User: The target is a PTS sugar transporter from Nocardiopsaceae, possibly a single domain of it. Where does this antibody Fv sit on it?

Target: MADKAAAIVAGLGGAGNIEDIEACITRLRTEVYDPGLVDEKALRAAGAHGVLVSGAVVQVVVGPEADTLTDDIHDLLD

Starting Fv: VH: QVQLVQSGAEVKKPGASVKVSCKASGYTFTYWWIHWVRQAPGQGLEWMGYINPYDGRTKYNEKFRGKATMTSDTSASTAYMELSSLRSDDTAVYYCARESRSLLILSYWGQGTTVTVSS VL: DIVMTQSPSTLSASVGDRVTITCKASQDIGKSLAWYQQKPGKAPKLLISDADSLQSGVPSRFSGSGSGTEFTLTISSLQPDDFATYFCQQAKSLPVTFGQGTKLEIK

In silico complex, binder last:
């Protein structure tokens, strides 16, 4: 969990790039400051089943652990 | 408490190199980018670049490409910046800083490392 | 590169005064602007992020405003602890750039 959360944060461009993140059933719905910092290949290597980038909104399909991953990420943000 | 502690002051001769360390504590080192900022005596602040400690990826201000090399050691929670081919105009205080929840804004700063380059 | 220009370069004021420092960006940066305070021999301290968001532990007499190309930092009632140099910084694009600084001195 913590290792997967760290890999997802890195794939999103680091904690400073994450404006907002929330779980939506099986997805992490994030808003990022700079979508150019998002590394889709890194997110897939972290275990994402799918990544949808639409402007500043990045949705990462992680499956049933979406709530747990979101909580882990929130615990490690300021 | 988030803390960045830098290595001590250095006095170097022109042509030498120096490696400044920045030890992080109080947070998850790999989540947050580390930036380097310099300040020449009596001068303002100049951004040098950043490193992502998770994967070691860097971005340099083009002014410092070839002069500065930024690295990190995750096991020691430490970022490094090496300055090569030192000249007298490299004399400055060098700061490391951790990025904030707002991209490219710097919320926690090290105490600074004075590098003096003199003949 | 985005050039950040502060005014004034030096400001003399007395305890209790209301002071305003301005920062102009050479192009539209939205609200991607920070203000820092620096005392002699110390690292900069973040006061304000995102043009107007006051950082935790920063006294409420500090406030920021602006968007686009013009920004202000205001100290509503100057205290002895506020005599320092102030820098603005844009966070819109790389390279990150700072204003040249405003030195706030005792009158």
């Amino acid at each position: 969990m913590a290792d997967k959360a760290a890999a997802i944060v890195a794939g999103l461009g680091g904690a400073g790039n994450i404006e907002d993140i929330e779980a939506c059933i099986t997805r992490l719905r994030t808003e990022v400051y700079d979508p150019g910092l998002v590394d889709e290949k890194a997110l897939r290597a972290a275990g994402a089943h799918g990544v949808l980038v639409s402007g500043a909104v990045v949705q990462v399909v992680v499956g049933p652990e979406a709530d747990t991953l979101t909580d882990d990420i929130h615990d490690l943000l300021d | 408490q988030v803390q960045l502690v830098q290595s001590g002051a250095e006095v170097k001769k022109p042509g030498a190199s120096v490696k400044v360390s920045c030890k992080a504590s109080g947070y998850t080192f790999t989540y947050w980018w580390i930036h380097w900022v310099r300040q020449a005596p009596g001068q303002g602040l100049e951004w040098m670049g950043y490193i992502n400690p998770y994967d070691g990826r860097t971005k340099y201000n083009e002014k410092f490409r070839g002069k500065a090399t930024m690295t990190s050691d995750t096991s020691a929670s430490t970022a490094y910046m090496e300055l090569s081919s030192l000249r007298s105009d490299d004399t400055a205080v060098y700061y490391c800083a951790r990025e904030s929840r707002s991209l490219l804004i710097l919320s926690y700063w090290g105490q600074g490392t004075t590098v003096t380059v003199s003949s | 590169d985005i050039v950040m220009t502060q005014s004034p370069s030096t400001l003399s004021a007395s305890v209790g005064d209301r002071v305003t420092i301005t920062c102009k960006a050479s192009q539209d940066i939205g609200k991607s602007l920070a203000w820092y305070q620096q005392k002699p021999g110390k690292a900069p301290k973040l006061l304000i992020s995102d043009a107007d968001s006051l950082q935790s532990g920063v006294p409420s007499r500090f406030s920021g405003s602006g968007s686009g190309t013009e920004f202000t930092l205001t100290i509503s009632s100057l205290q002895p602890d506020d005599f320092a140099t102030y820098f603005c910084q844009q966070a819109k694009s790389l390279p990150v750039t700072f204003g040249q600084g405003t030195k706030l001195e005792i009158k």

Advisor: The site includes the target's helical Ala6, Val9 and Ala10, a glycine-rich stretch from Gly13 to Gly16, Tyr33 and Leu37, and the C-terminal end, Leu76 to Asp78. The structures and binding outcomes here are all computed predictions, not measurements. HC and LC mark the antibody's heavy and light chains, each numbered sequentially. Every round is compared with the parent, the best design so far.

User: What does LC Ser32→Arg do?

Advisor: It is predicted to bind better and becomes the parent. Serine at this CDR-L1 position has no stable target partner, whereas arginine lies against target Tyr33, probably because it is long enough to reach the ring.

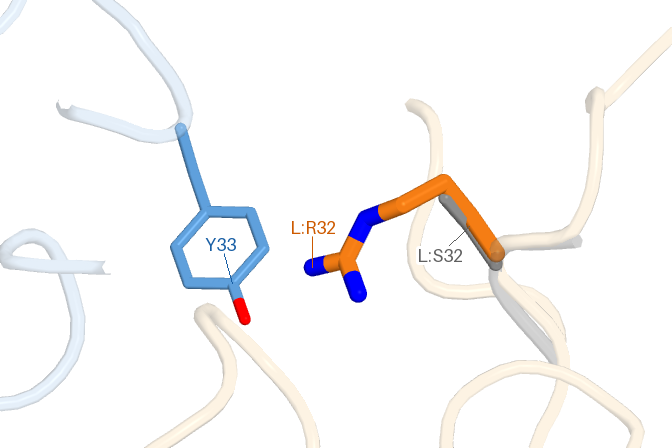
LC Ser32→Arg, with the old side chain gray, the new one orange and target Tyr33 blue. Each close-up shows one of several predicted models, with close polar atoms joined by dashes; only those that persist from model to model count as bonds in the text.

User: And HC Leu103→Met, in CDR-H3?

Advisor: The modelled interface deteriorates sharply, so leucine stays. Leucine nestles against target Gly16, Asn17, Tyr33 and Leu37, and its backbone hydrogen-bonds to that of Gly16. The methionine variant cannot be placed reliably, leaving the cause unclear.

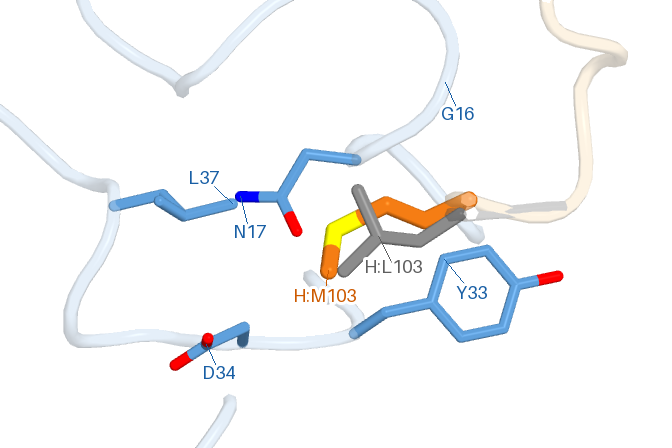
HC Leu103→Met near target Gly16, Tyr33 and Leu37.

User: What about HC Leu103→His?

Advisor: This mutation is predicted to be beneficial and is carried forward. Histidine keeps the backbone bond to target Gly16 and still touches Tyr33 and Leu37, though it packs less against Gly16 and Asn17. Its compact, flat ring may suit the neighbouring tyrosine.

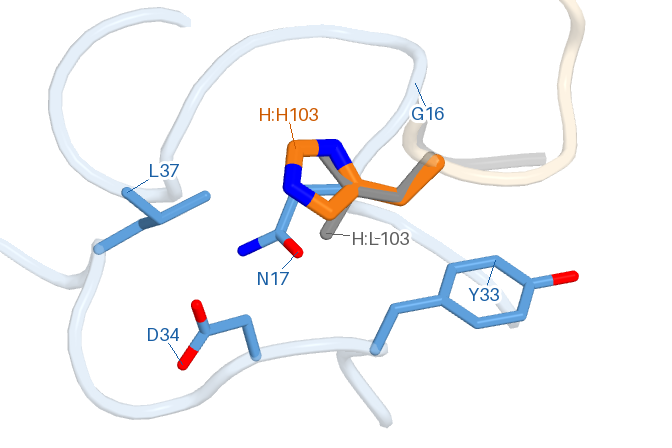
HC Leu103→His near target Gly16, Tyr33 and Leu37.

User: How does HC Ser100→Gln fare in the same loop?

Advisor: It is predicted to bind worse and is dropped. Both residues only graze target Gly16. HC Trp32 gains a contact with that glycine, so the contacts do not explain the decline.

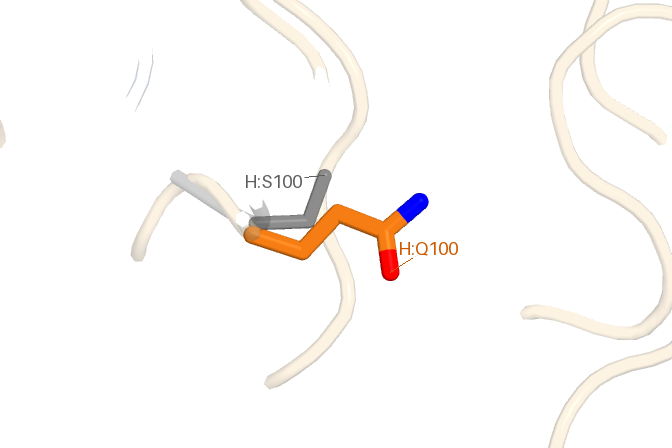
HC Ser100→Gln, with no target residue near enough to draw.

User: What happens with HC Arg101→Phe?

Advisor: Predicted binding is far weaker, and arginine stays. From CDR-H3, it hydrogen-bonds to the backbone of target Ile18 and rests against Leu77 and Asp78. The variant has no dependable placement, plausibly because phenylalanine offers neither a side-chain hydrogen-bond donor nor a positive charge near this acidic end.

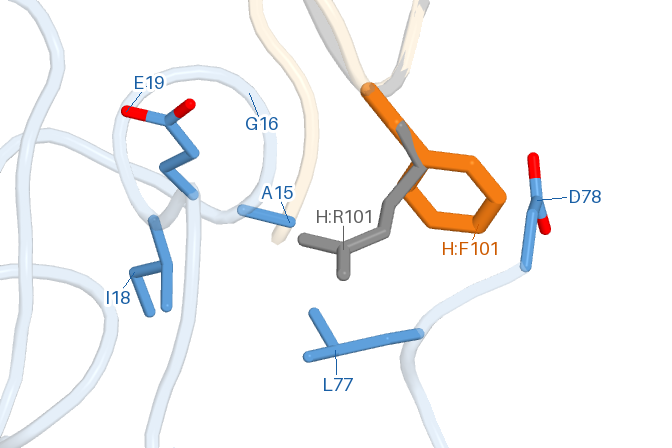
HC Arg101→Phe laid onto the parent's pose, with target Ile18, Leu77 and Asp78.

User: And HC Tyr54→Thr, in CDR-H2?

Advisor: It is predicted to be strongly deleterious and is rejected. Tyrosine covers target Ala6, Ala7 and Ala10, while threonine merely brushes Ala10. HC Trp33 gains a hydrogen bond to the target's Gly13 backbone, but contacts with target Val9 and Asp78 disappear, including HC Arg98's salt bridge. The small alanines seem to offer a flat surface suited to a broad ring.

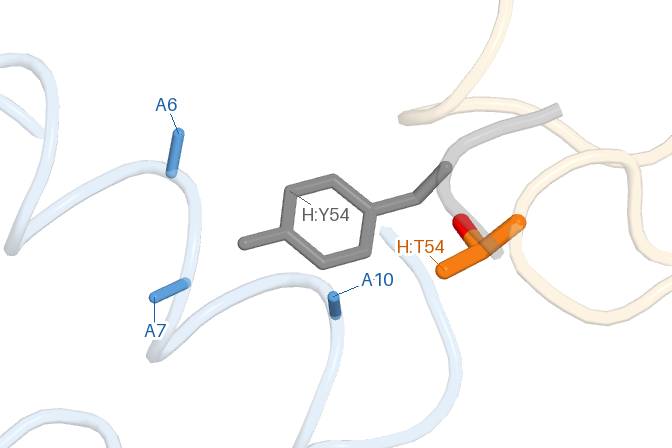
HC Tyr54→Thr beside target Ala6, Ala7 and Ala10.

User: What does HC Tyr108→Met change?

Advisor: The modelled interface deteriorates, so the parent stands. This CDR-H3 tyrosine lightly touches target Asp78, and methionine makes no lasting contact. The ring might support the loop's shape, but so small a contact change settles little.

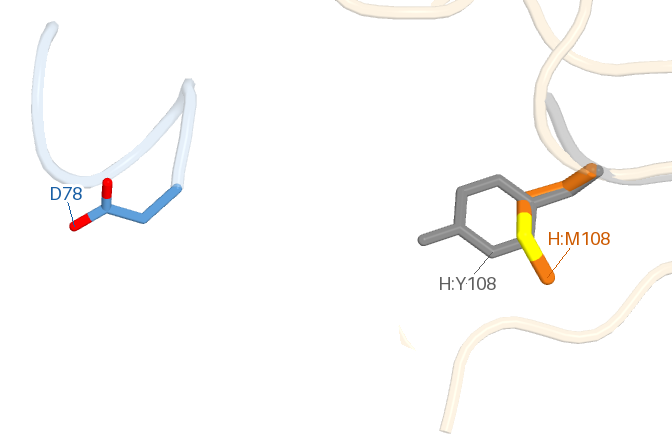
HC Tyr108→Met near target Asp78.

User: How about LC Arg32→Phe?

Advisor: That variant is predicted to bind much worse and is set aside. Arginine leans on target Tyr33, but with phenylalanine no reliable arrangement emerges. An aromatic neighbour apparently does not guarantee that another ring will fit.

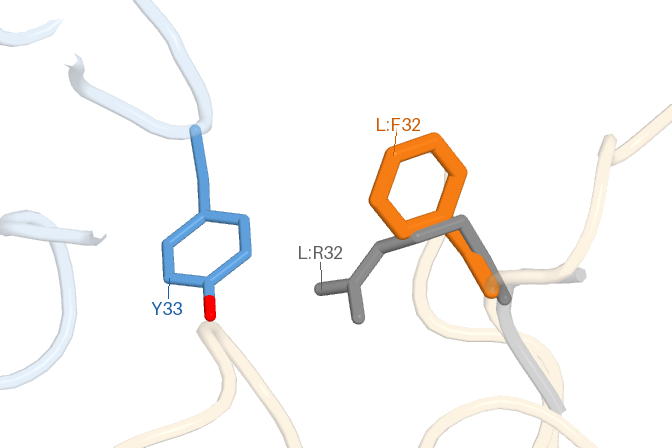
LC Arg32→Phe beside target Tyr33.

User: And HC Tyr31→Lys, in CDR-H1?

Advisor: It is predicted to bind far more weakly and is not kept. Tyrosine contacts target Ala6, Val9 and Leu76. Lysine retains the backbone bond to target Ala15 and both touches and hydrogen-bonds to Leu76, but leaves Ala6 and Val9. HC Trp32 and Trp33 also lose packing. A charged group is probably a poor cover for this nonpolar patch.

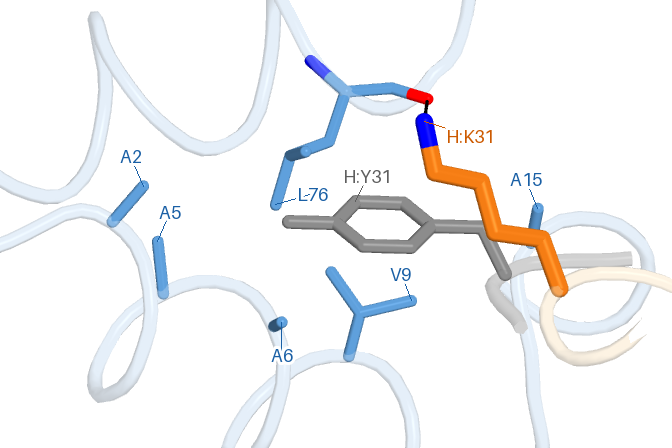
HC Tyr31→Lys among target Ala6, Val9, Ala15 and Leu76.

User: What comes of HC Tyr54→Ile?

Advisor: The modelled interface deteriorates greatly, and tyrosine stays. Of the three target alanines, isoleucine reaches only Ala10, and the gains and losses elsewhere match those with threonine. Hydrophobicity alone seems insufficient without the ring's reach.

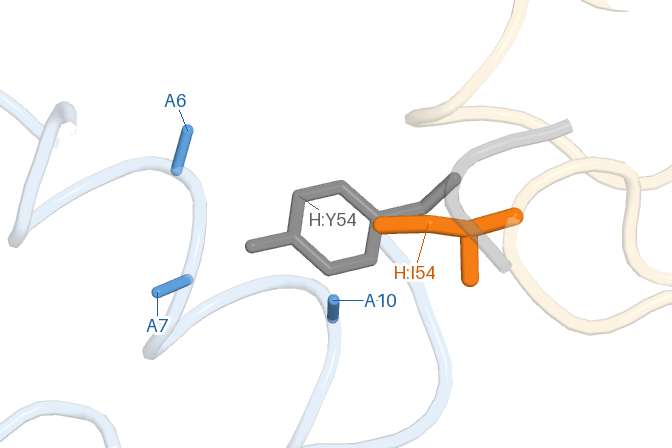
HC Tyr54→Ile beside target Ala6, Ala7 and Ala10.

User: And HC Arg101→Lys?

Advisor: The mutation is predicted to be deleterious and is dropped. Lysine still touches target Leu77 but hydrogen-bonds to its backbone instead of Ile18's. Target Asp78 loses its contacts with this position, HC Trp32 and HC Arg98. The penalty is milder than with phenylalanine, suggesting that charge helps while arginine's forked tip adds a better fit.

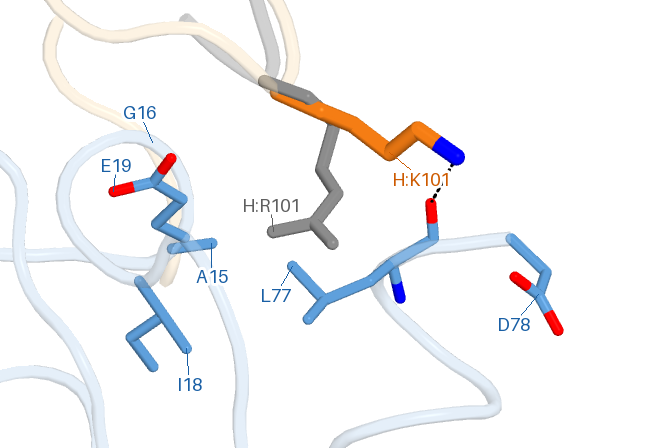
HC Arg101→Lys with target Ile18, Leu77 and Asp78.

User: How does LC Arg32→Leu compare?

Advisor: Predicted binding is much worse, so arginine remains. Its contact with target Tyr33 gives way to a complex too uncertain to interpret. Since phenylalanine behaves similarly and serine does not, this position may favor polarity, with arginine adding reach.

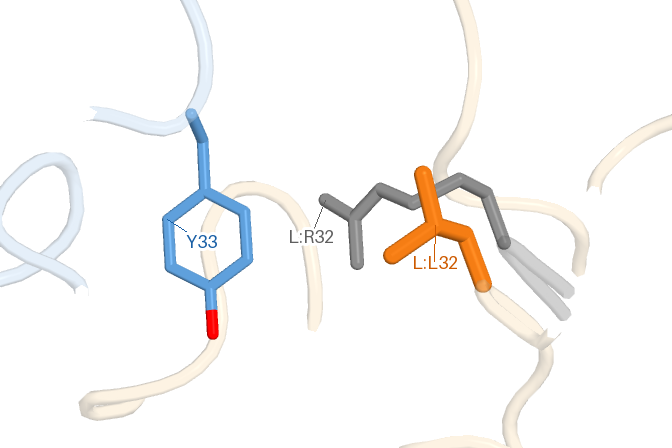
LC Arg32→Leu beside target Tyr33.

User: What about HC Asn52→Leu, in CDR-H2?

Advisor: The modelled interface improves greatly, making this the parent. Asparagine has no persistent target contact, whereas leucine settles against target Gly14. New hydrogen bonds reach the target backbone, from HC Trp33 to Gly13 and from HC Arg57 to Ala10 and Leu37, although some packing on Ala6, Gly13 and Asp78 is lost. Glycine's lack of a side chain may let leucine approach closely and seat its neighbours for bonding.

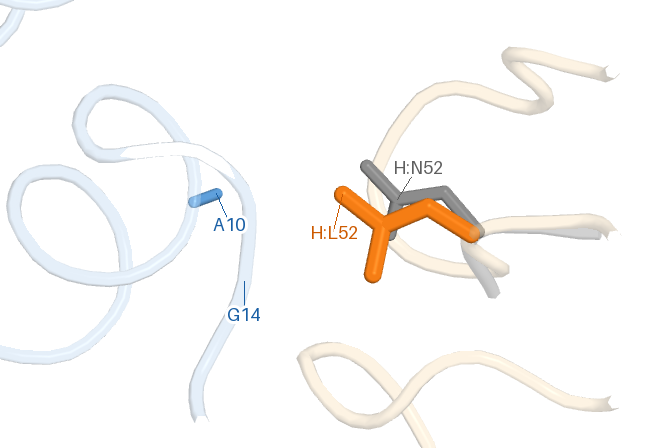
HC Asn52→Leu near target Ala10 and Gly14.

User: And HC His103→Lys?

Advisor: It is predicted to bind more weakly, and histidine stays. In this background, both residues touch target Gly16, Asn17, Tyr33 and Leu37 and keep the backbone bond. The cost may lie elsewhere: HC Leu52 and Glu99 lose target Gly14 and Gly16 respectively, and HC Asp55 approaches the similarly negative target Asp39.

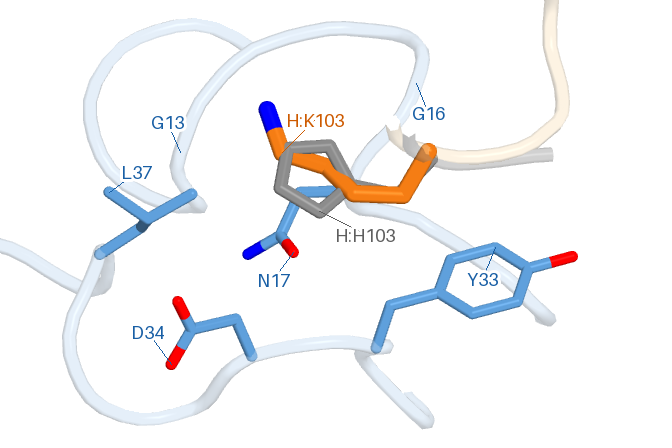
HC His103→Lys among target Gly16, Asn17, Tyr33 and Leu37.

User: What does LC Lys31→Tyr do?

Advisor: It is predicted to be roughly neutral, and the parent is unchanged. Neither residue engages the target steadily from this CDR-L1 position. HC Asp55 again nears target Asp39, so that repulsion alone probably does not explain the previous round.

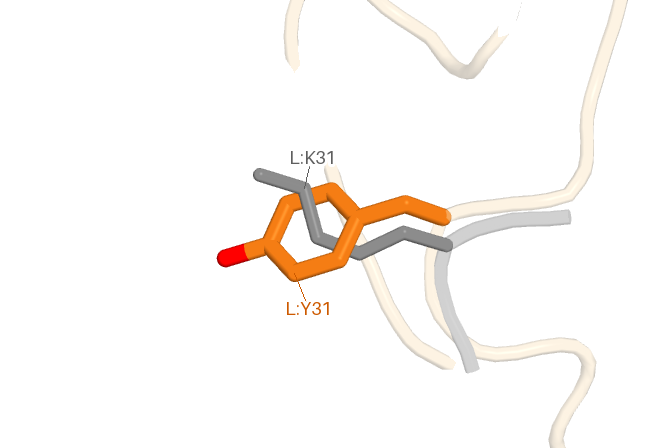
LC Lys31→Tyr, with no target residue near enough to draw.

User: And HC Tyr31→Val?

Advisor: This variant is predicted to bind more tightly and becomes the parent. Valine keeps the packing on target Ala6 and Val9 and the backbone bond to Ala15. It gives up target Leu76, which HC Thr28 now touches and HC Trp32 hydrogen-bonds to. HC Leu52 gains target Ala10, while HC Glu99 loses Gly16. Unlike lysine, valine covers the nonpolar patch, and its small size may let neighbours close in.

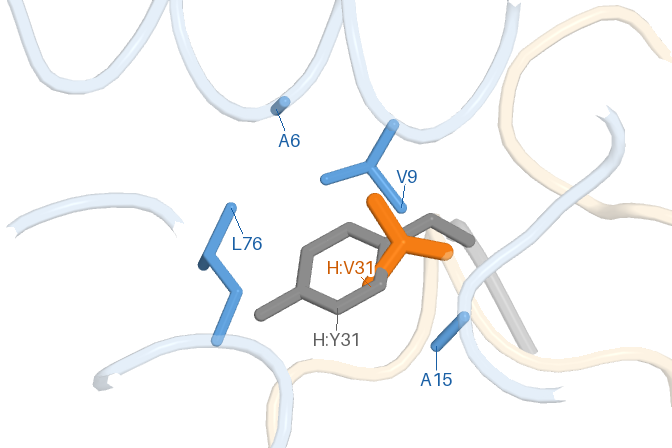
HC Tyr31→Val among target Ala6, Val9, Ala15 and Leu76.

User: Which design ranks highest overall?

Advisor: The one with HC Tyr31→Val + HC Asn52→Leu + HC Leu103→His + LC Ser32→Arg. It is predicted to bind far better than the start, with a confidently modelled interface.

Final Fv: VH: QVQLVQSGAEVKKPGASVKVSCKASGYTFTVWWIHWVRQAPGQGLEWMGYILPYDGRTKYNEKFRGKATMTSDTSASTAYMELSSLRSDDTAVYYCARESRSHLILSYWGQGTTVTVSS VL: DIVMTQSPSTLSASVGDRVTITCKASQDIGKRLAWYQQKPGKAPKLLISDADSLQSGVPSRFSGSGSGTEFTLTISSLQPDDFATYFCQQAKSLPVTFGQGTKLEIK

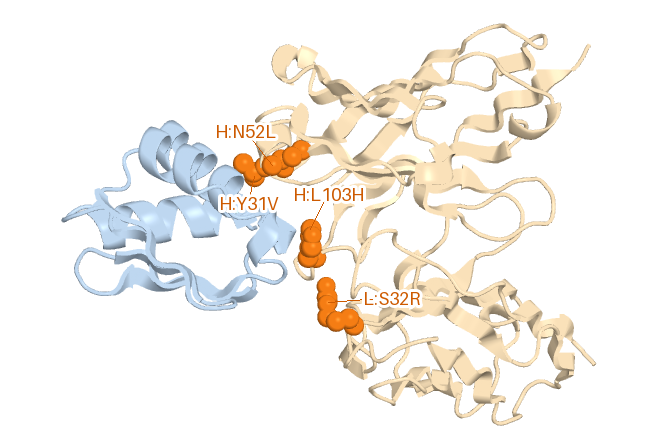
The final complex, with the target pale blue, the binder pale orange and side chains that differ from the start as orange spheres.

User: What does this target want from a binder?

Advisor: The predictions favor close packing over its small residues: compact, nonpolar HC Val31 on Ala6 and Val9, HC Leu52 on Ala10 and Gly14, and the broad HC Tyr54 ring across the alanines. They also favor hydrogen bonds to the target backbone, supplied by HC Val31, Trp32, Trp33, Arg57, Arg101 and His103. Around target Tyr33, the preferred partners are the polar ring of HC His103 and the long, charged LC Arg32.

They argue against lysine at HC 31, small branched residues at HC 54, phenylalanine or even lysine at HC 101, flexible methionine or lysine at HC 103, and hydrophobic replacements at LC 32. They also favor retaining HC Ser100 and Tyr108, despite how little either touches the target.